Engineer: The target is the LPS export ABC transporter periplasmic protein LptC from Flavobacteriia, and the binder is a 65-residue minibinder.

Target sequence: MKHKNRHRFKGALWAPLLLAAWACSNDEVAVSQLAQTFHGAMVEQEHVQIVYSDSGLAKIRVVAGLMEDYSEDAEVPRQVFRQGFRVSILDARGLETGYLKADKAVRRMSDQVWVLTGDVQVLQDGGNALYTSAMEWDRLKQEFRSESEVRILDKGEEVQGKGFVAREDLSQYTIFAVSGHFEGDENNLE

Starting binder: MKIEKYTEIHIDKDDNGQYVVSVRLDGEEYEPIFTYKSDLPLFANLDYNLQKAVEALKKVIKERQ

Predicted structure:
């Protein structure tokens, strides 16, 4: 395992040393601050799948194109999921009955809030759904909230607006500024 | 795409509230399985379990080095 250290020519040693001395005198503070921000033992994994099961029966699947762990970051301990993020709810046969997805998710560890951005969708078993561009998923309160535009599908009706708070299971929601309501059948005039 | 094509972490809750964590990297299963106890339901533990999943992954990566 020594081939990682293939820097064998010595002629560069004293030249870089001279350059390093000048750099240190110029930007010691900036270099130190940058080193602190990157020093956390960041874990970076591609194509991550996390399966949560109960007595051998898979119940929840989390998939992401990339996961980055900053849990040891002194400023903002967090985990970041990029290049697609999907949480699947599975039935006893392993079939997806509901999901939450986004292009990116950031789990803030201090307060257990997930910040979801990009093509955010929630689909519940039974067909209730929520669509928005960005939202927070508050795990402690079991709520979704956002100031963004939203479309909610509720028992075959579609309600649109800007700004919302909803229960995780979409059983209750408030849209702050309603802008549209669609029933999708006989009642829409004709 | 270069290093890990697939990272799998499995967290299984048994009837006694014991959680067992295992890791598989590119189909290779790693022996250290560690456990922890929690009385909370599986979904209510999602965030804590995710923290434990990442801890398990870090341990496996370090041992692979």
């Amino acid at each position: 395992m020594k081939h990682k250290n293939r820097h064998r020519f010595k002629g560069a040693l004293w030249a870089p040393l001279l350059l390093a001395a000048w750099a240190c005198s110029n930007d010691e503070v900036a270099v130190s601050q940058l080193a602190q921000t990157f020093h956390g033992a960041m874990v970076e994994q591609e194509h991550v799948q996390i399966v949560y099961s109960d007595s051998g029966l898979a119940k929840i699947r989390v998939v992401a194109g990339l996961m980055e762990d900053y849990s040891e970051d002194a400023e903002v301990p967090r985990q970041v999921f990029r290049q697609g993020f999907r949480v699947s709810i599975l039935d006893a046969r392993g079939l997806e009955t509901g999901y939450l997805k986004a292009d990116k998710a950031v789990r803030r560890m201090s307060d257990q809030v997930w910040v979801l951005t990009g093509d955010v969708q929630v689909l519940q078993d039974g067909g209730n759904a929520l669509y928005t561009s960005a939202m927070e998923w508050d795990r402690l309160k079991q709520e979704f909230r956002s100031e963004s535009e939203v479309r909610i599908l509720d028992k075959g009706e579609e309600v649109q607006g800007k700004g919302f708070v909803a229960r995780e299971d979409l059983s209750q929601y408030t849209i702050f500024a309603v802008s549209g309501h669609f029933e999708g059948d006989e009642n829409n005039l004709e | 795409m270069k290093i890990e094509k697939y990272t799998e972490i499995h967290i299984d809750k048994d009837d006694n509230g014991q959680y067992v964590v295992s890791v598989r990297l590119d189909g290779e299963e790693y022996e250290p399985i560690f456990t922890y106890k929690s009385d909370l339901p599986l979904f209510a533990n999602l965030d804590y379990n995710l923290q434990k999943a990442v801890e398990a992954l870090k341990k496996v990566i370090k041992e692979r080095q």

How does the binder sit?

Analyst: Its first strand pairs backbone to backbone with target residues H47 to S55. Its helix lies across the target's sheet, meeting Y52, F81, W114 and W137, with charged contacts alongside. All structures and outcomes here are computed, not measured.

Engineer: Each candidate edits the baseline, the best binder so far. Binder I61, late in the helix, rests against target Q45. Would I61->H be an upgrade?

Analyst: No, a predicted downgrade. Histidine hydrogen-bonds to Q45 and touches target V43, but a polar ring may suit this spot less than an aliphatic side chain.

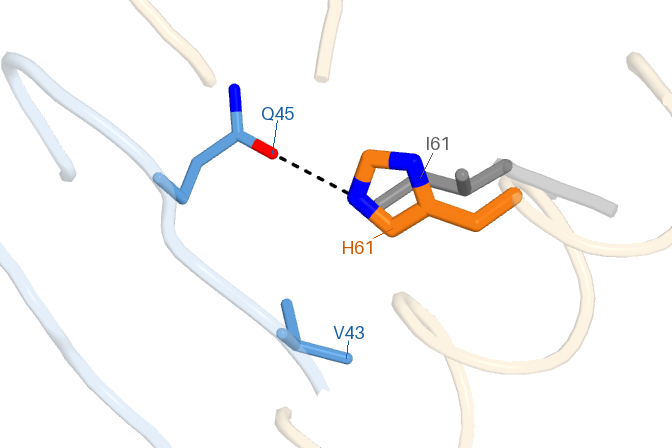
I61->H beside target V43 and Q45, with the old side chain gray, the new one orange and target residues blue. Only one of the repeated predictions is pictured each time, with dashes for its possible hydrogen bonds; the text goes by what most predictions agree on, which may be fewer bonds.

Engineer: Binder L42, early in the helix, contacts target Y52, S53 and K59. How does L42->P alter recognition?

Analyst: Predicted recognition improves, so this becomes the baseline. Proline sits against target Y52 and I60. Its rigid ring may steady the start of the helix, where proline is often comfortable.

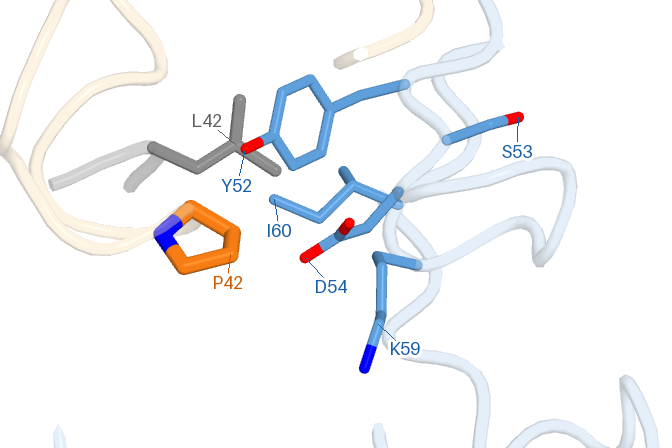
L42->P with target Y52, K59 and I60.

Engineer: Binder L57 also leans on target Q45 from the helix. Does L57->I sacrifice binding strength?

Analyst: No, predicted strength is preserved. The isomer makes the same contact, and the baseline stays.

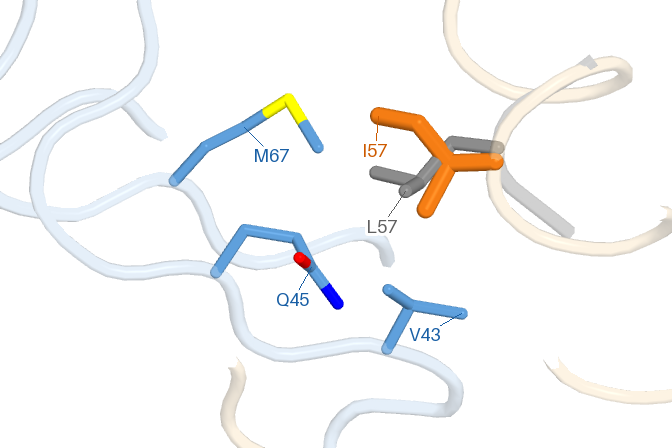
L57->I with target V43, Q45 and M67.

Engineer: Binder loop residue K5 grazes target E46 and H47. On the strand, I9 touches target I50, I11 touches Y52, and D12 meets S53 and G56. Would K5->T/I9->L/I11->L/D12->H be an upgrade?

Analyst: No, more of a wash in the predictions, so none is kept. Histidine loses the hydrogen bond to target G56, but both leucines maintain the backbone pairing, which may matter more.

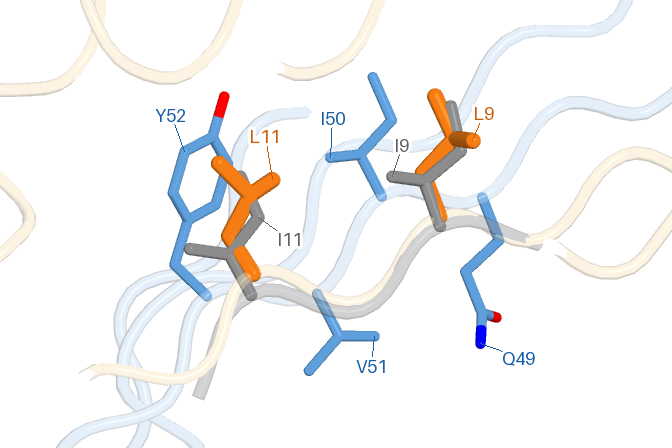
I9->L and I11->L along target Q49, I50, V51 and Y52.

Engineer: In the helix, binder D47 forms salt bridges with target R107 and R139 and hydrogen-bonds to W114. How does D47->M alter recognition?

Analyst: Predicted recognition worsens sharply. Methionine lies against W114 and R139 but gives up those polar bonds, probably leaving their donors poorly satisfied.

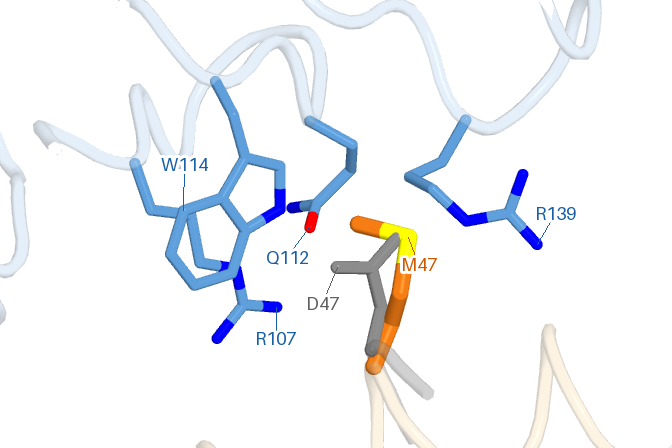
D47->M among target R107, W114 and R139.

Engineer: Binder N49, mid-helix, presses on target Y52. Does N49->G sacrifice strength?

Analyst: No, predicted strength improves, and the edit joins the baseline. Glycine hardly touches Y52. It usually destabilises helices, but here it may relieve crowding around the tyrosine.

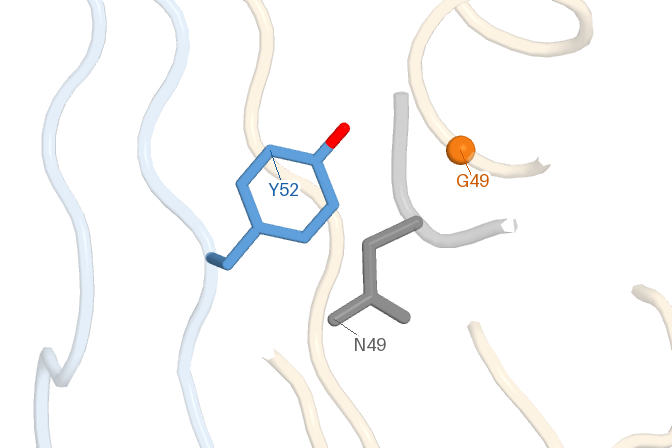
N49->G beside target Y52.

Engineer: Binder E4, in the opening loop, has no lasting target contact. Suppose someone swaps in E4->Y. Is that an upgrade?

Analyst: No, a predicted wash, and it is dropped. The pose shifts, yet tyrosine only brushes target Q45 and E46.

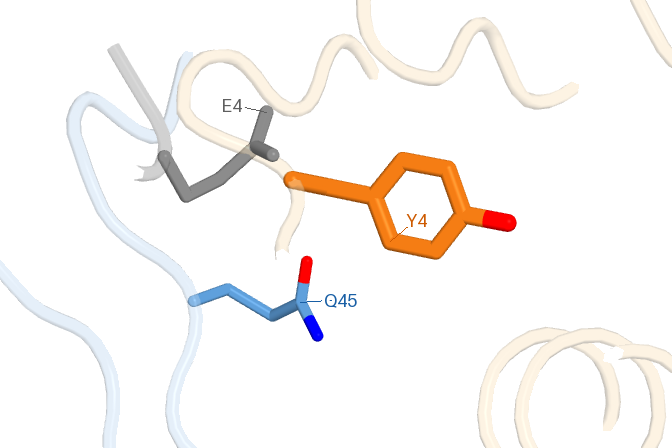
E4->Y near target Q45.

Engineer: Binder N45, in the helix, only skims target Y52. How does N45->W alter recognition?

Analyst: Modelled recognition becomes much worse. Tryptophan packs against target Y52 and I60, while binder F43 loses I60. The large ring probably displaces its neighbours.

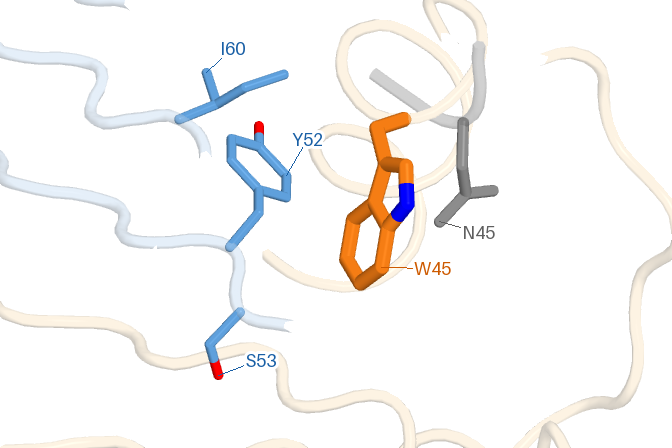
N45->W with target Y52, S53 and I60.

Engineer: Binder I11 pairs with the target strand and touches its I50 and Y52. Does I11->L alone sacrifice strength?

Analyst: No, predicted strength improves, giving a new baseline. Leucine keeps the pairing and Y52, while binder A53 takes up target I50. The contacts don't clearly explain the gain. Its earlier neutral showing came with other edits, on a different baseline.

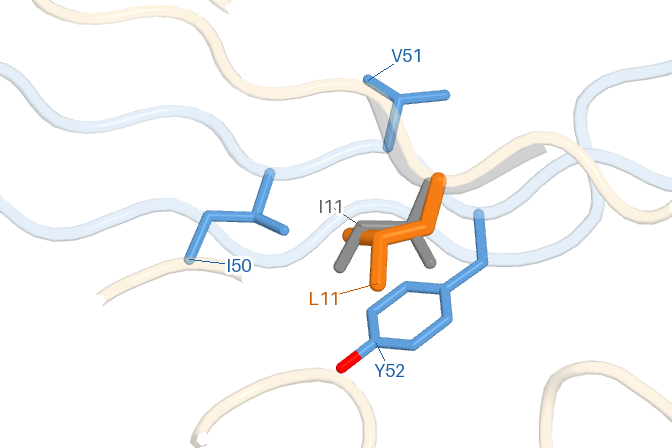
I11->L with target I50, V51 and Y52.

Engineer: Binder V54, in the helix, sits on target M67 and D69. Would V54->I be an upgrade?

Analyst: No, a predicted downgrade. Isoleucine keeps both and reaches target Q79, so lost packing at this position isn't the explanation.

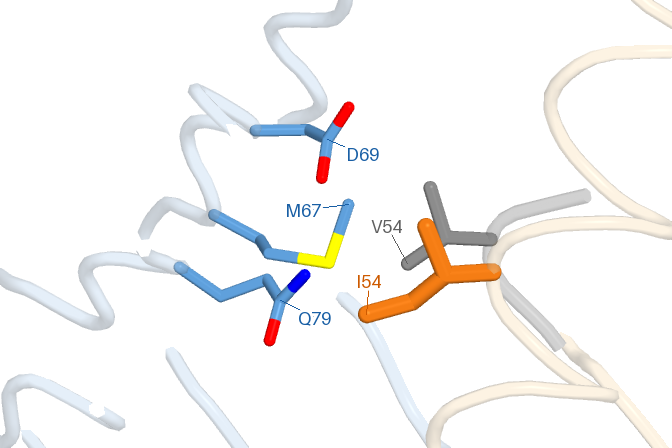
V54->I with target M67, D69 and Q79.

Engineer: Back to binder D47, bonded to target R107, W114 and R139. How does D47->E alter recognition?

Analyst: Predicted recognition is unchanged, and aspartate stays. Glutamate loses the R107 salt bridge but retains the R139 bridge and W114 hydrogen bond, which apparently suffice.

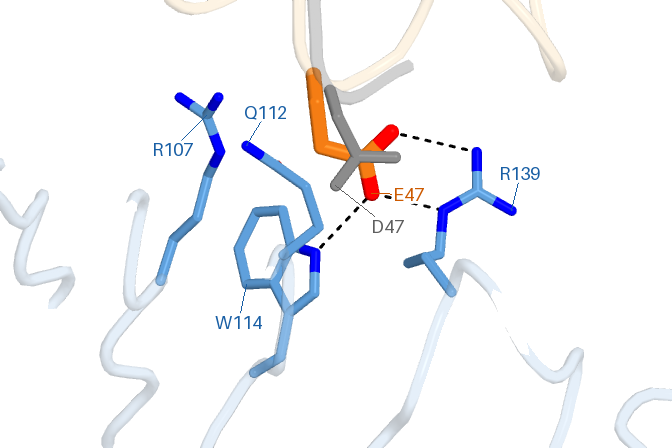
D47->E among target R107, Q112, W114 and R139.

Engineer: Along the binder helix, F43 touches target I60, I89, W137, R139 and E168, and G49 grazes Y52. L50 meets target F81 and W114, and V54 meets M67 and D69. Does F43->Y/G49->N/L50->F/V54->I sacrifice strength?

Analyst: Yes, predicted strength falls. Binder F50 gains packing, and Y43 hydrogen-bonds to target E168 but loses W137. The set undoes the helpful glycine and includes an isoleucine that hurt alone, though blame can't be apportioned.

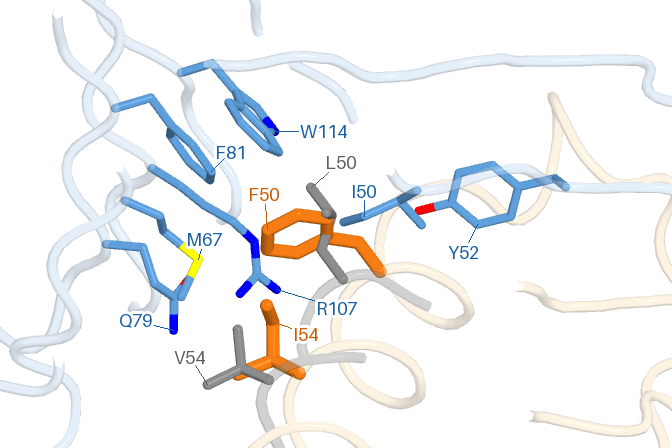
L50->F and V54->I with target I50, M67, F81 and W114.

Engineer: Binder D47 still bridges target R107 and R139 and bonds to W114. Would D47->S be an upgrade?

Analyst: No, another predicted wash, so it isn't adopted. Serine has no salt bridges but keeps the W114 hydrogen bond. Set beside methionine and glutamate, that suggests a well-placed polar group matters more than charge.

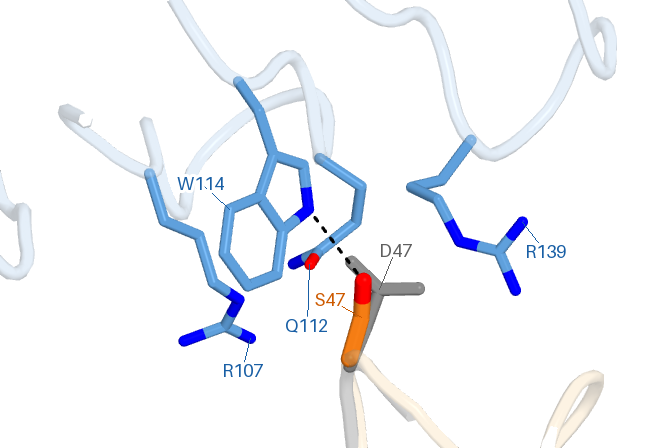
D47->S among target R107, W114 and R139.

Engineer: Binder T7, early in the strand, hydrogen-bonds to target Q45, touches V48 and pairs with H47 and Q49. How does T7->N alter recognition?

Analyst: Computed recognition worsens greatly. Asparagine loses the Q45 hydrogen bond, V48 contact and H47 pairing. Threonine's branched shape favors strands and probably holds this end in place.

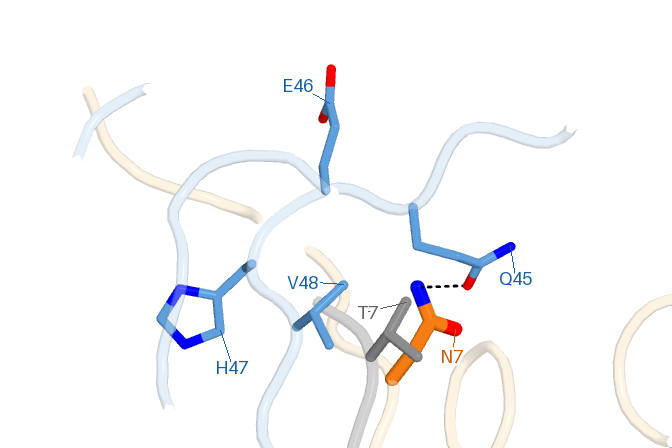
T7->N with target Q45, H47 and V48.

Engineer: Binder K5 grazes target E46 and H47, L46 touches Y52, W137 and R139, D47 bonds to W114 and the arginines, and Q51 skims Q79 and M109. Does K5->Y/L46->W/D47->Q/Q51->Y sacrifice strength?

Analyst: Yes, predicted strength drops steeply. Tryptophan reaches more of the hydrophobic surface and binder Y51 meets target M109, but glutamine loses the salt bridges and W114 hydrogen bond. That loss or excess bulk could be responsible.

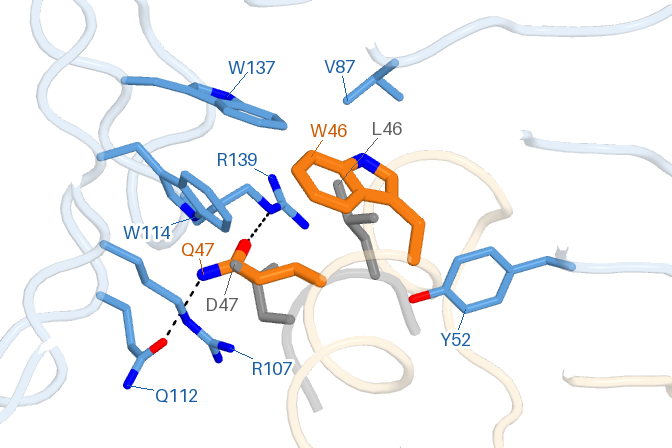
L46->W and D47->Q with target Y52, W114, W137 and R139.

Engineer: Binder K13, late in the strand, pairs with target S53 and S55 and touches D54. Would K13->H be an upgrade?

Analyst: No, the predictions are about level, and lysine stays. Histidine loses D54 but preserves the backbone pairing, seemingly this position's main job.

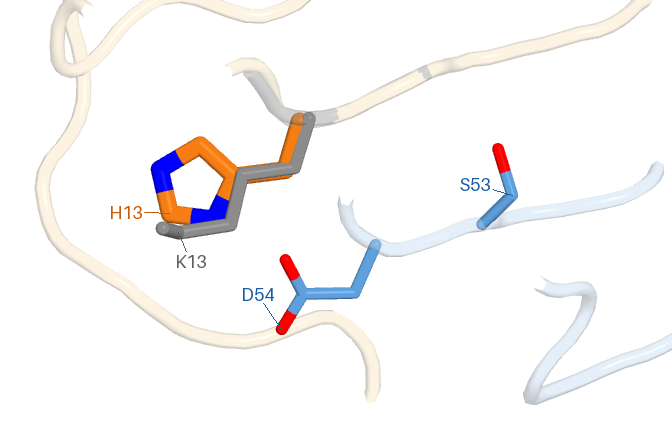
K13->H with target S53 and D54, the old binder laid onto the new pose.

Engineer: Binder K5 and Y6 brush target E46 and H47, A44 in the helix grazes R139, and D47 bonds to W114 and the arginines. How does K5->R/Y6->R/A44->P/D47->E alter recognition?

Analyst: Predicted recognition worsens markedly. The new arginines and proline make little contact, and glutamate loses the R107 bridge, as it did harmlessly alone. A second proline might distort the helix, but nothing isolates it.

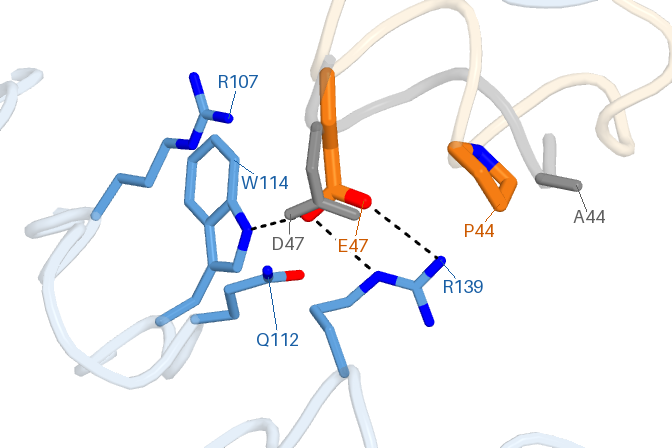
A44->P and D47->E with target R107, W114 and R139.

Engineer: Binder L46 touches target Y52, W137 and R139, L50 meets F81 and W114, Q51 skims Q79 and M109, and V54 sits on M67 and D69. Does L46->F/L50->F/Q51->D/V54->I sacrifice strength?

Analyst: No, predicted strength improves, and the set is kept. Binder F46 adds target I60, V62 and W114, while F50 adds I50, V62 and R107. Binder D51 forms a salt bridge with R107, and I54 keeps M67. Fuller hydrophobic packing beside a charge pair plausibly helps, but no single edit earns the credit.

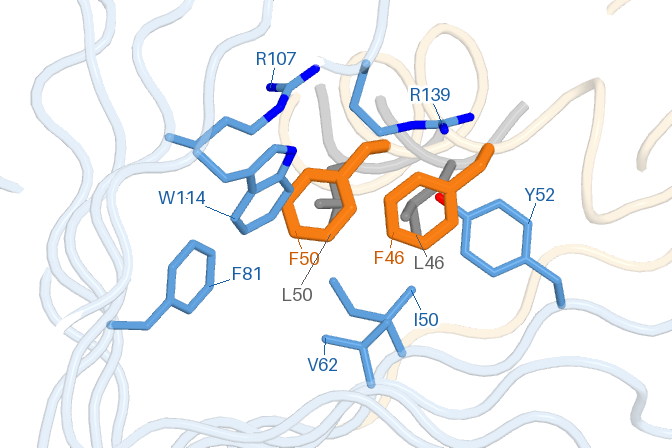
L46->F and L50->F with target I50, Y52, V62, F81 and W114.

Engineer: Which design is best overall?

Analyst: That one, carrying I11->L/L42->P/L46->F/N49->G/L50->F/Q51->D/V54->I. It is predicted to bind far better than the start, with a confidently modelled interface.

Final binder: MKIEKYTEIHLDKDDNGQYVVSVRLDGEEYEPIFTYKSDLPPFANFDYGFDKAIEALKKVIKERQ

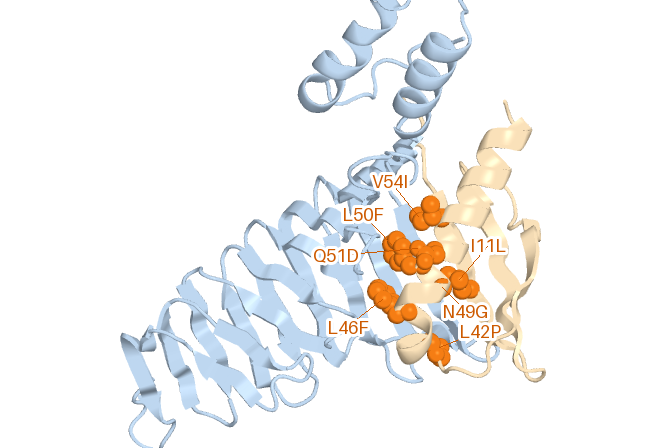
The final complex, target pale blue and binder pale orange, with side chains that differ from the start as orange spheres.

Engineer: What does this target want from a binder?

Analyst: The predictions favor a strand paired along target H47 to S55, with threonine at binder position 7 and leucine at 11. On the helix, they favor proline at 42 and glycine at 49, near target Y52. Binder F43, F46 and F50 cover the hydrophobic sheet, though the latter two are supported only as part of a set.

Binder 47 suits aspartate, glutamate or serine, seemingly for polar bonding, although its W114 hydrogen bond is absent from the final model. Binder D51 pairs with target R107, and K58 with target D69 and E72.

The predictions argue against asparagine at binder 7, tryptophan at 45, methionine at 47, histidine at 61 and isoleucine at 54 on its own. Extra contacts alone are no reason to keep an edit, especially when they cost strand pairing or a polar partner.